# An antibody interface on a DUF2845 domain-containing protein

The surface that this antibody Fv covered on its target, a DUF2845 domain-containing protein from Gammaproteobacteria, comprised a short helix, nearby loops and several strands. The helix offered a tryptophan, a leucine and an arginine, mixing nonpolar surface with positive charge.

Target sequence: MMKTTLLAALLLLASLAQASSTLRCGSELISLGDSAWEVLRKCGEPVNQSQLGLKLQRDEYGLRYDVGVEEWIYGPRNGMYHILRFEGGRLRDIRSERNL

Starting binder: VH: QITLKESGPTLVKPTQTLTLTCTFSGFSLSTVGVFVSWIRQPPGKALEWLASIRGKYGKSNNPSLKSRLTVTKDTSKNQVVLTMTNMDPVDTATYYCARLIVGYEFGGVIDIWGQGTLVTVSS VL: DIQMTQSPSSLSTSVGDRVTITCRASQDISYWLAWYQQKPGKAPKLLIYAASKLASGVASRFSGSGSGTDFTFTISSLQPEDVATYFCQQGYREHLTFGQGTKLEIK

A model of the two together, with the target as the first chain:
Amino acid sequence: MMKTTLLAALLLLASLAQASSTLRCGSELISLGDSAWEVLRKCGEPVNQSQLGLKLQRDEYGLRYDVGVEEWIYGPRNGMYHILRFEGGRLRDIRSERNL
Amino acid sequence: QITLKESGPTLVKPTQTLTLTCTFSGFSLSTVGVFVSWIRQPPGKALEWLASIRGKYGKSNNPSLKSRLTVTKDTSKNQVVLTMTNMDPVDTATYYCARLIVGYEFGGVIDIWGQGTLVTVSS
Amino acid sequence: DIQMTQSPSSLSTSVGDRVTITCRASQDISYWLAWYQQKPGKAPKLLIYAASKLASGVASRFSGSGSGTDFTFTISSLQPEDVATYFCQQGYREHLTFGQGTKLEIK
Repeated sequence: MMKTTLLAALLLLASLAQASSTLRCGSELISLGDSAWEVLRKCGEPVNQSQLGLKLQRDEYGLRYDVGVEEWIYGPRNGMYHILRFEGGRLRDIRSERNL
Repeated sequence: QITLKESGPTLVKPTQTLTLTCTFSGFSLSTVGVFVSWIRQPPGKALEWLASIRGKYGKSNNPSLKSRLTVTKDTSKNQVVLTMTNMDPVDTATYYCARLIVGYEFGGVIDIWGQGTLVTVSS
Repeated sequence: DIQMTQSPSSLSTSVGDRVTITCRASQDISYWLAWYQQKPGKAPKLLIYAASKLASGVASRFSGSGSGTDFTFTISSLQPEDVATYFCQQGYREHLTFGQGTKLEIK
């Protein structure tokens, strides 16, 4: 009973970790913080690109400014779509989903 | 046919702000992997990348000049604008706008250059 | 920044000679290197991309090779119209950087 509960908890933790800090494109690896340019060079053209709007940010002096938010979709590869979110031209999130 | 052309002042005094406009045709910045870049060449010296712009929000500037550079676009007119503050005689150069293509098979490559405009910074 | 170092800085040779210019990157850039020709008073023209691929409309006497940090540009048989400055450009990073150029002249 206790071993079954622990296994279920471990499986749930694995599913919650589908967001990743990297994505492999052929022999190249993209990472959070990479620019859109680096992602294009490493992974090529996405199958979809959406402009999601602006996000407010602050510089080191507290001055507010807007950055663009965009979403790129790669795949399907091995039945998976990879959804990349960029803020200010920098990769901030990588998620993988079987269905869009 | 793809073209890019630089326009703006050819003579600027020290401390003034330079504003250059790149007018392009035959392609769209909404095309994935397409950038417009500003590149300068001081007389007899190496080319220096200044800034690139792509899509609606994508911008990047040369970090060594970061506080001096602003790049913007006017999508309704197929124009990209470079602003460079606090000009100095060492900034005298030919300024080019160019089409930069980024892709898996070739990285970043400039395939089309504007004819360039010489900007002289002198009192 | 990725520094691109060209050699030689200038070269004077005869029509029909083989010309070799080298470019070294300060770090591994795989094969993402381009070569440009710039004639006096003109904008640069793309000759070679991806280290070895010939751009459209470029004469077959031009070639490129290399990967990693060391790259070579070759003109198999120099022609009078090839008098120009040649330079490399890395396209590995968004901050594009260029070689200092090699000024090619005919004796």

Nothing was measured at the bench; all structures and outcomes were computed. Binder residues carry H: for the heavy chain or L: for the light chain and are numbered sequentially along each, while target residues have no prefix. Every design made one swap in the running best, initially the starting binder.

## Light-chain CDR3 and the helix

With phenylalanine in place of L:Gly91, the first design was expected to bind more weakly than the running best. The glycine had only grazed Trp37 and Arg41, possibly leaving too little room for a ring. No reliable binding arrangement emerged to confirm this.

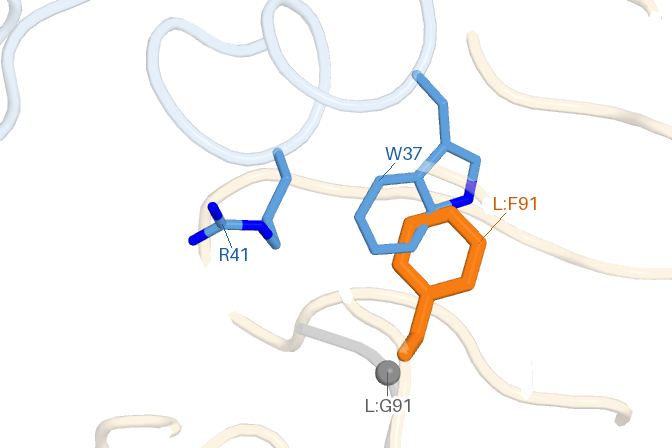
Phenylalanine (orange) in place of L:Gly91 (gray), overlaid on the earlier pose, with target residues Trp37 and Arg41 (blue). Throughout, dashed lines are the polar contacts of just the one model drawn; the discussion ignores those that don't recur across predictions.

Aspartate in place of L:Glu94 left the modelled interface less stable. Glutamate had hydrogen-bonded to Ser35 and rested against Trp37. Aspartate keeps the charge but is one carbon shorter, so it may have reached Trp37 less well, although its placement was uncertain.

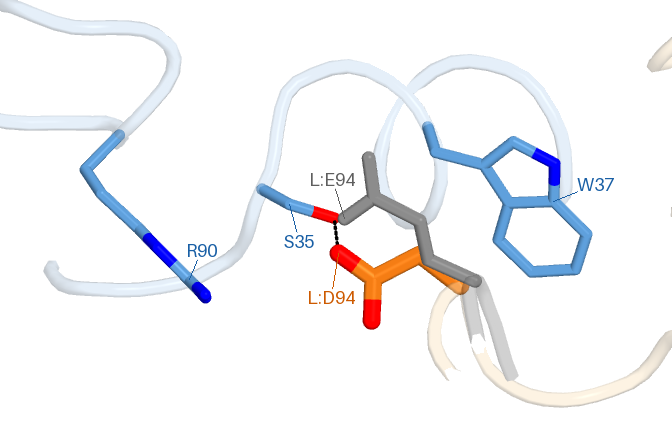
Aspartate in place of L:Glu94, with Ser35, Trp37 and Arg90.

The design with glutamate in place of L:Tyr92 was predicted to bind about as tightly as the running best. Both residues lay against Arg41 and hydrogen-bonded to it through the backbone. Glutamate added a salt bridge, while H:Lys56 lost contact with Gln51. The cost of stripping water from the charges may have offset their attraction, and tyrosine stayed.

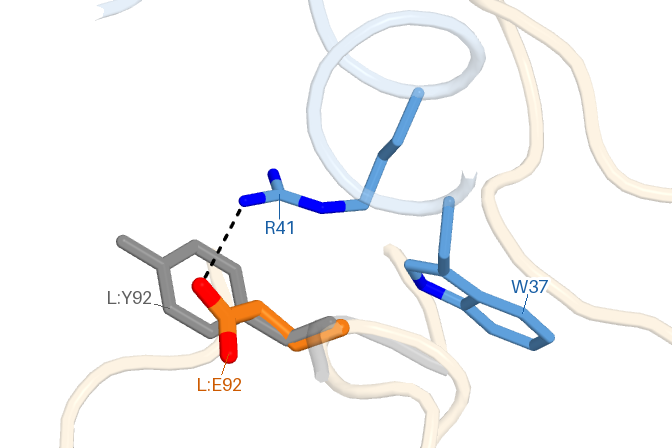
Glutamate in place of L:Tyr92, with Trp37 and Arg41.

With proline in place of L:Glu94, computed affinity decreased. Proline restricts the backbone and lacks the reach that had brought glutamate to Ser35 and Trp37. Either property could have mattered, but the complex was too uncertain to assign new contacts.

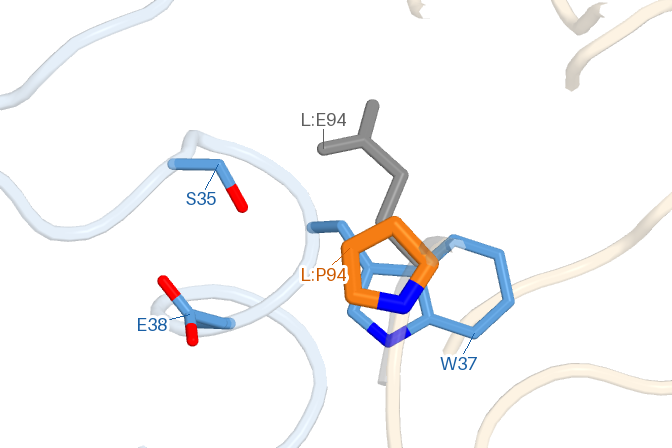
Proline in place of L:Glu94, with Ser35, Trp37 and Glu38.

## The end of the helix and the adjoining loop

Arginine in place of H:Tyr104 improved predicted binding relative to the running best. Tyrosine had merely brushed Leu40, Arg41, Lys42 and Gly44, whereas arginine settled against Lys42 and Cys43. Its flexibility probably allowed a closer fit, and its charge may have suited the helix's C-terminal end, where backbone carbonyls are typically exposed. The swap was carried forward.

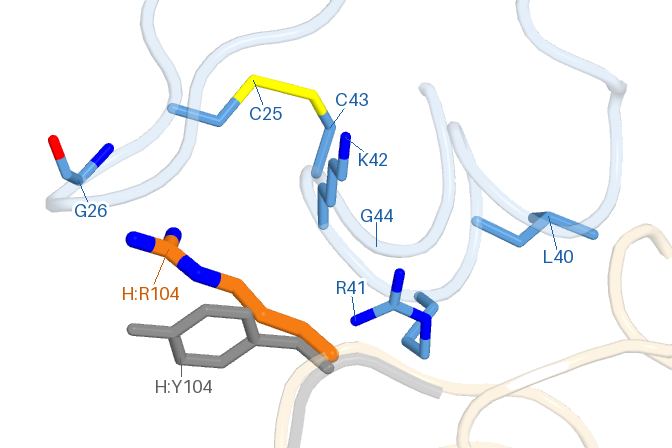
Arginine in place of H:Tyr104, with the target stretch from Leu40 to Gly44.

With tryptophan in place of L:Tyr92, modelled binding suffered. The larger ring still lay against Arg41, and the backbone hydrogen bonds, by then to both Trp37 and Arg41, survived. Elsewhere H:Arg104 lost contact with Cys43, which may have contributed; the local contacts offered no explanation.

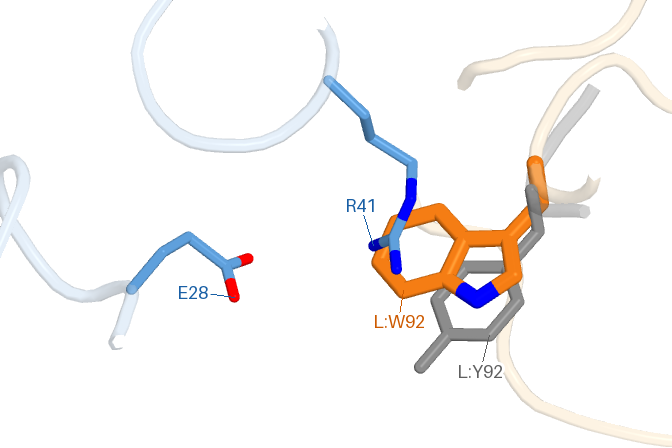
Tryptophan in place of L:Tyr92, with Glu28 and Arg41.

The design with tyrosine in place of H:Val32 was expected to show weaker binding than the running best. Valine had nestled among Leu40, Pro46, Gln49 and Trp72. Tyrosine kept Pro46 and Gln49 but exchanged the other two for Glu45. Although L:Glu94 regained its hydrogen bond to Ser35, Trp37 lost its contacts with H:Leu100, L:Leu96 and the L:Tyr92 backbone, suggesting that the bulky ring had shifted the binder.

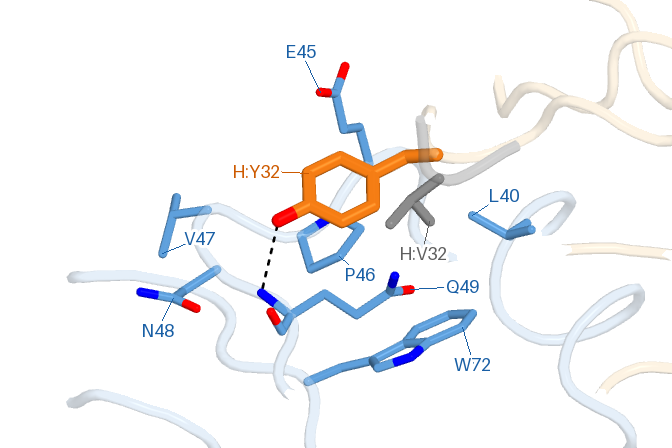
Tyrosine in place of H:Val32, with Leu40, Glu45, Pro46, Gln49 and Trp72.

## Heavy-chain CDR2 and light-chain CDR1

Aspartate in place of H:Gly58 made the predicted interface far more stable. Glycine had held no lasting contact, while aspartate lay against Gly89 in a target loop. Meanwhile H:Lys56 left Gln51, H:Tyr57 left Gly53, and L:Tyr92 lost its backbone bond to Trp37. These contacts hardly explained so large a gain; the negative charge or a less flexible backbone may have helped. This design became the running best.

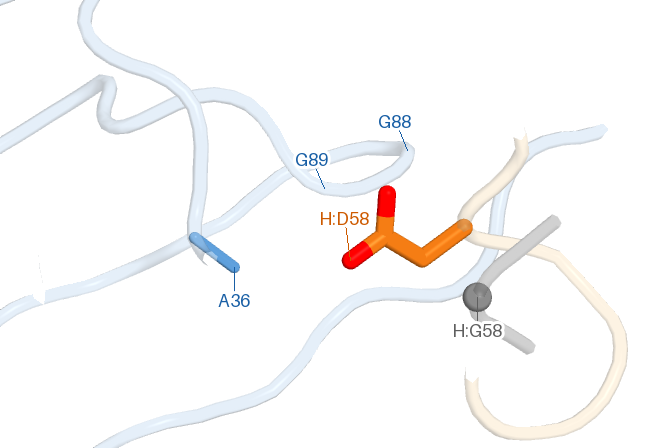
Aspartate in place of H:Gly58, with Ala36, Gly88 and Gly89.

With tyrosine in place of L:Trp32, computed affinity increased. Both rings leaned on Arg41, a common pairing because aromatic faces suit arginine's flat, charged tip. The smaller ring perhaps fitted more comfortably, though the unchanged contact left the reason open. This swap was also kept.

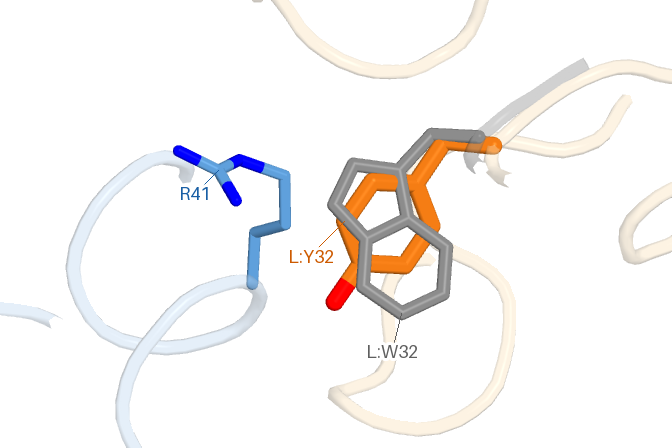
Tyrosine in place of L:Trp32, with Arg41.

With arginine in place of H:Asp58, predicted binding deteriorated sharply. The contact with Gly89 vanished, and the new positive charge sat close to Arg90. H:Arg54 also parted from Trp72, and H:Tyr57 from Gly68. Repulsion was the likely cause, which in turn suggested that aspartate had complemented a positive patch.

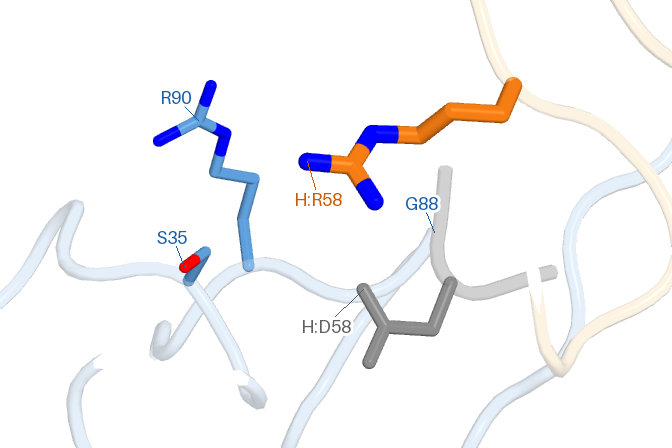
Arginine in place of H:Asp58, with the earlier binder overlaid on the new pose beside Ser35, Gly88 and Arg90.

## Trp37 and the surrounding surface

With serine in place of H:Gly108, modelled binding suffered badly. Glycine had scarcely met Trp37, whereas serine pressed against it and formed a hydrogen bond. However, H:Val32 lost Pro46 and Trp72, and H:Arg54 also lost Trp72. Even this small side chain seemed to act as a wedge, gaining a local bond at the expense of packing elsewhere.

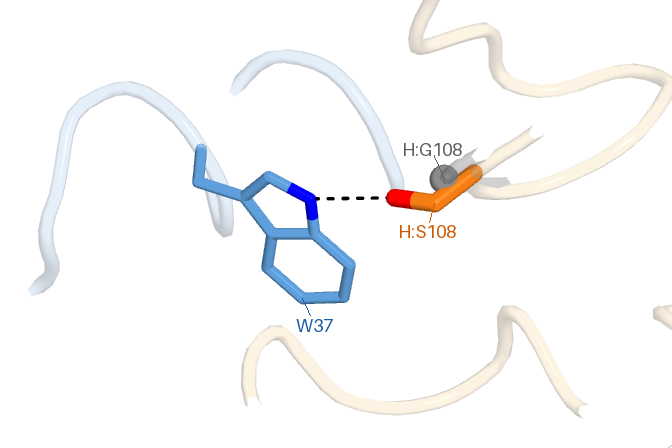
Serine in place of H:Gly108, with Trp37.

The design with leucine in place of L:Gly91 was expected to bind far more weakly than the running best. Leucine packed against Trp37, where glycine had only skimmed that ring and Arg41. Such hydrophobic contact is usually welcome, but together with the phenylalanine result, the outcome suggested a cramped site or a loop shape that needed glycine.

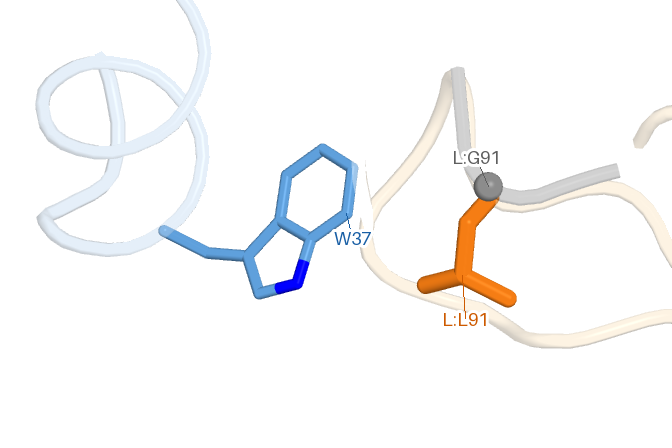
Leucine in place of L:Gly91, with Trp37.

Methionine in place of H:Asp58 left the computed interface less stable. It kept the Gly89 contact and also reached Ala36, Glu70, Trp72 and Phe86. H:Arg54 gained a hydrogen bond to Gln49, while H:Val32 lost Trp72. Broader packing apparently could not replace the negative charge, consistent with the larger penalty for arginine.

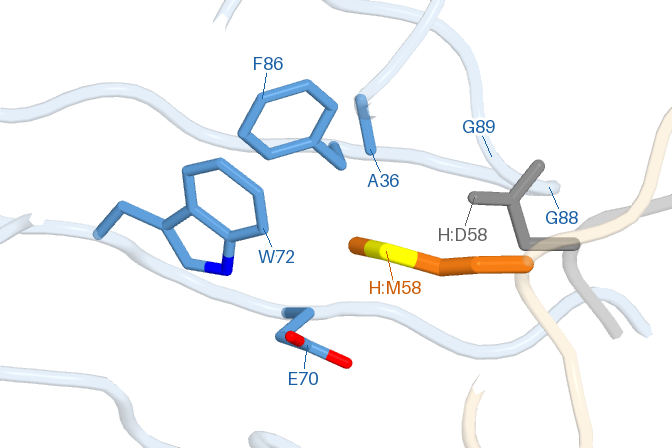
Methionine in place of H:Asp58, with Ala36, Glu70, Trp72, Phe86 and Gly89.

The design with tyrosine in place of L:Glu94 was predicted to hold the target about as tightly as the running best. Tyrosine gave up the hydrogen bond to Ser35 but stayed against Trp37. Set beside aspartate and proline, this implied that reaching Trp37 mattered more than the charge or that bond. Glutamate was retained.

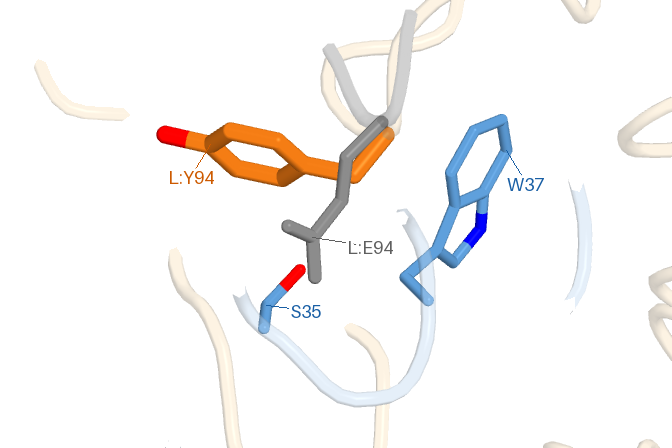
Tyrosine in place of L:Glu94, with Ser35 and Trp37.

When tryptophan in place of L:Tyr92 was tried again, now alongside H:Asp58 and L:Tyr32, computed affinity was maintained. The packing and backbone bond with Arg41 persisted, while H:Arg54 lost Trp72. The earlier penalty therefore seemed to depend on the rest of the binder. The swap was not adopted.

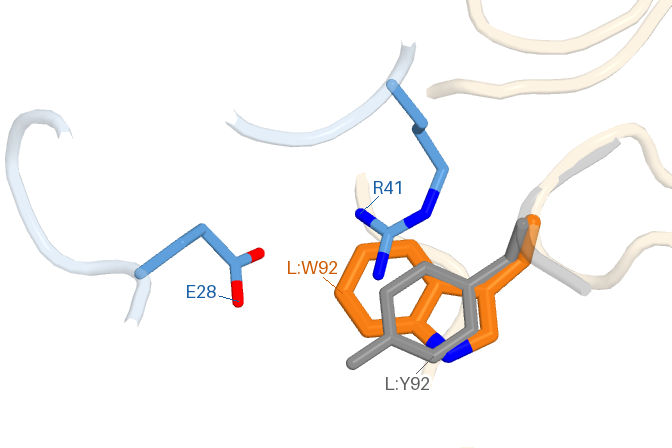
Tryptophan in place of L:Tyr92, shown with Glu28 and Arg41.

With tyrosine in place of H:Val102, predicted binding deteriorated severely. Valine had fitted against Trp37, Leu40 and Arg41 along the face of the helix. A large ring with a polar tip probably overfilled that space, though the design could not be placed on the target with confidence.

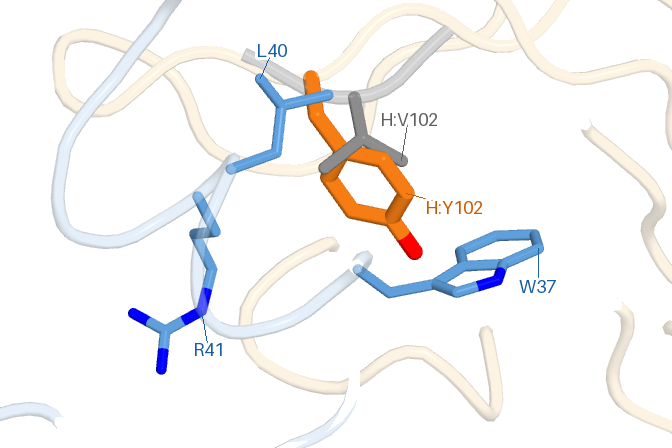
Tyrosine in place of H:Val102, with Trp37, Leu40 and Arg41.

## The whole interface

The best design combined H:Arg104, H:Asp58 and L:Tyr32. Its interface was modelled with confidence, and its predicted binding was far better than that of the starting binder.

Final binder: VH: QITLKESGPTLVKPTQTLTLTCTFSGFSLSTVGVFVSWIRQPPGKALEWLASIRGKYDKSNNPSLKSRLTVTKDTSKNQVVLTMTNMDPVDTATYYCARLIVGREFGGVIDIWGQGTLVTVSS VL: DIQMTQSPSSLSTSVGDRVTITCRASQDISYYLAWYQQKPGKAPKLLIYAASKLASGVASRFSGSGSGTDFTFTISSLQPEDVATYFCQQGYREHLTFGQGTKLEIK

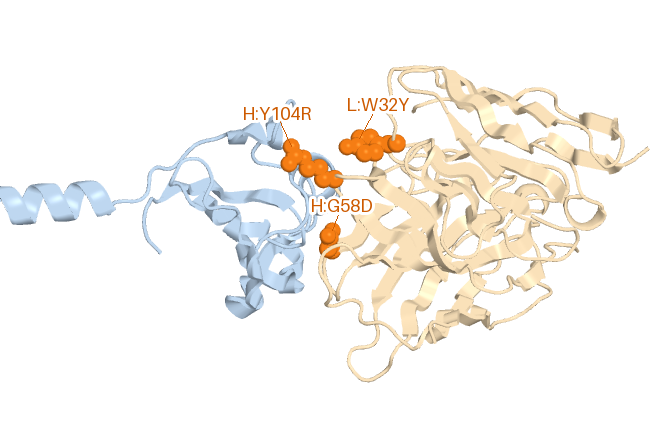
The final complex, with the target in pale blue, the binder in pale orange and the side chains changed from the start as orange spheres.

The predictions favored a close fit around the helix, with compact H:Val102 on its face, tyrosine at L:32 against Arg41 and arginine at H:104 near its end. Beyond the helix they favored a small hydrophobic residue at H:32 and aspartate at H:58, beside Gly89. Other contacts came from residues that were never varied: H:Phe35 on Trp37 and Leu40, H:Tyr57 on the strands, and H:Arg54 in a salt bridge with Glu70.

There was more latitude at L:92, where every residue tried kept the backbone bond to Arg41, and at L:94, where either glutamate or tyrosine could reach Trp37. The predictions argued against aspartate or proline at L:94, large rings at H:32 and H:102, and positive charge near Arg90. They also favored leaving L:Gly91 and H:Gly108 without side chains, apparently to give Trp37 room.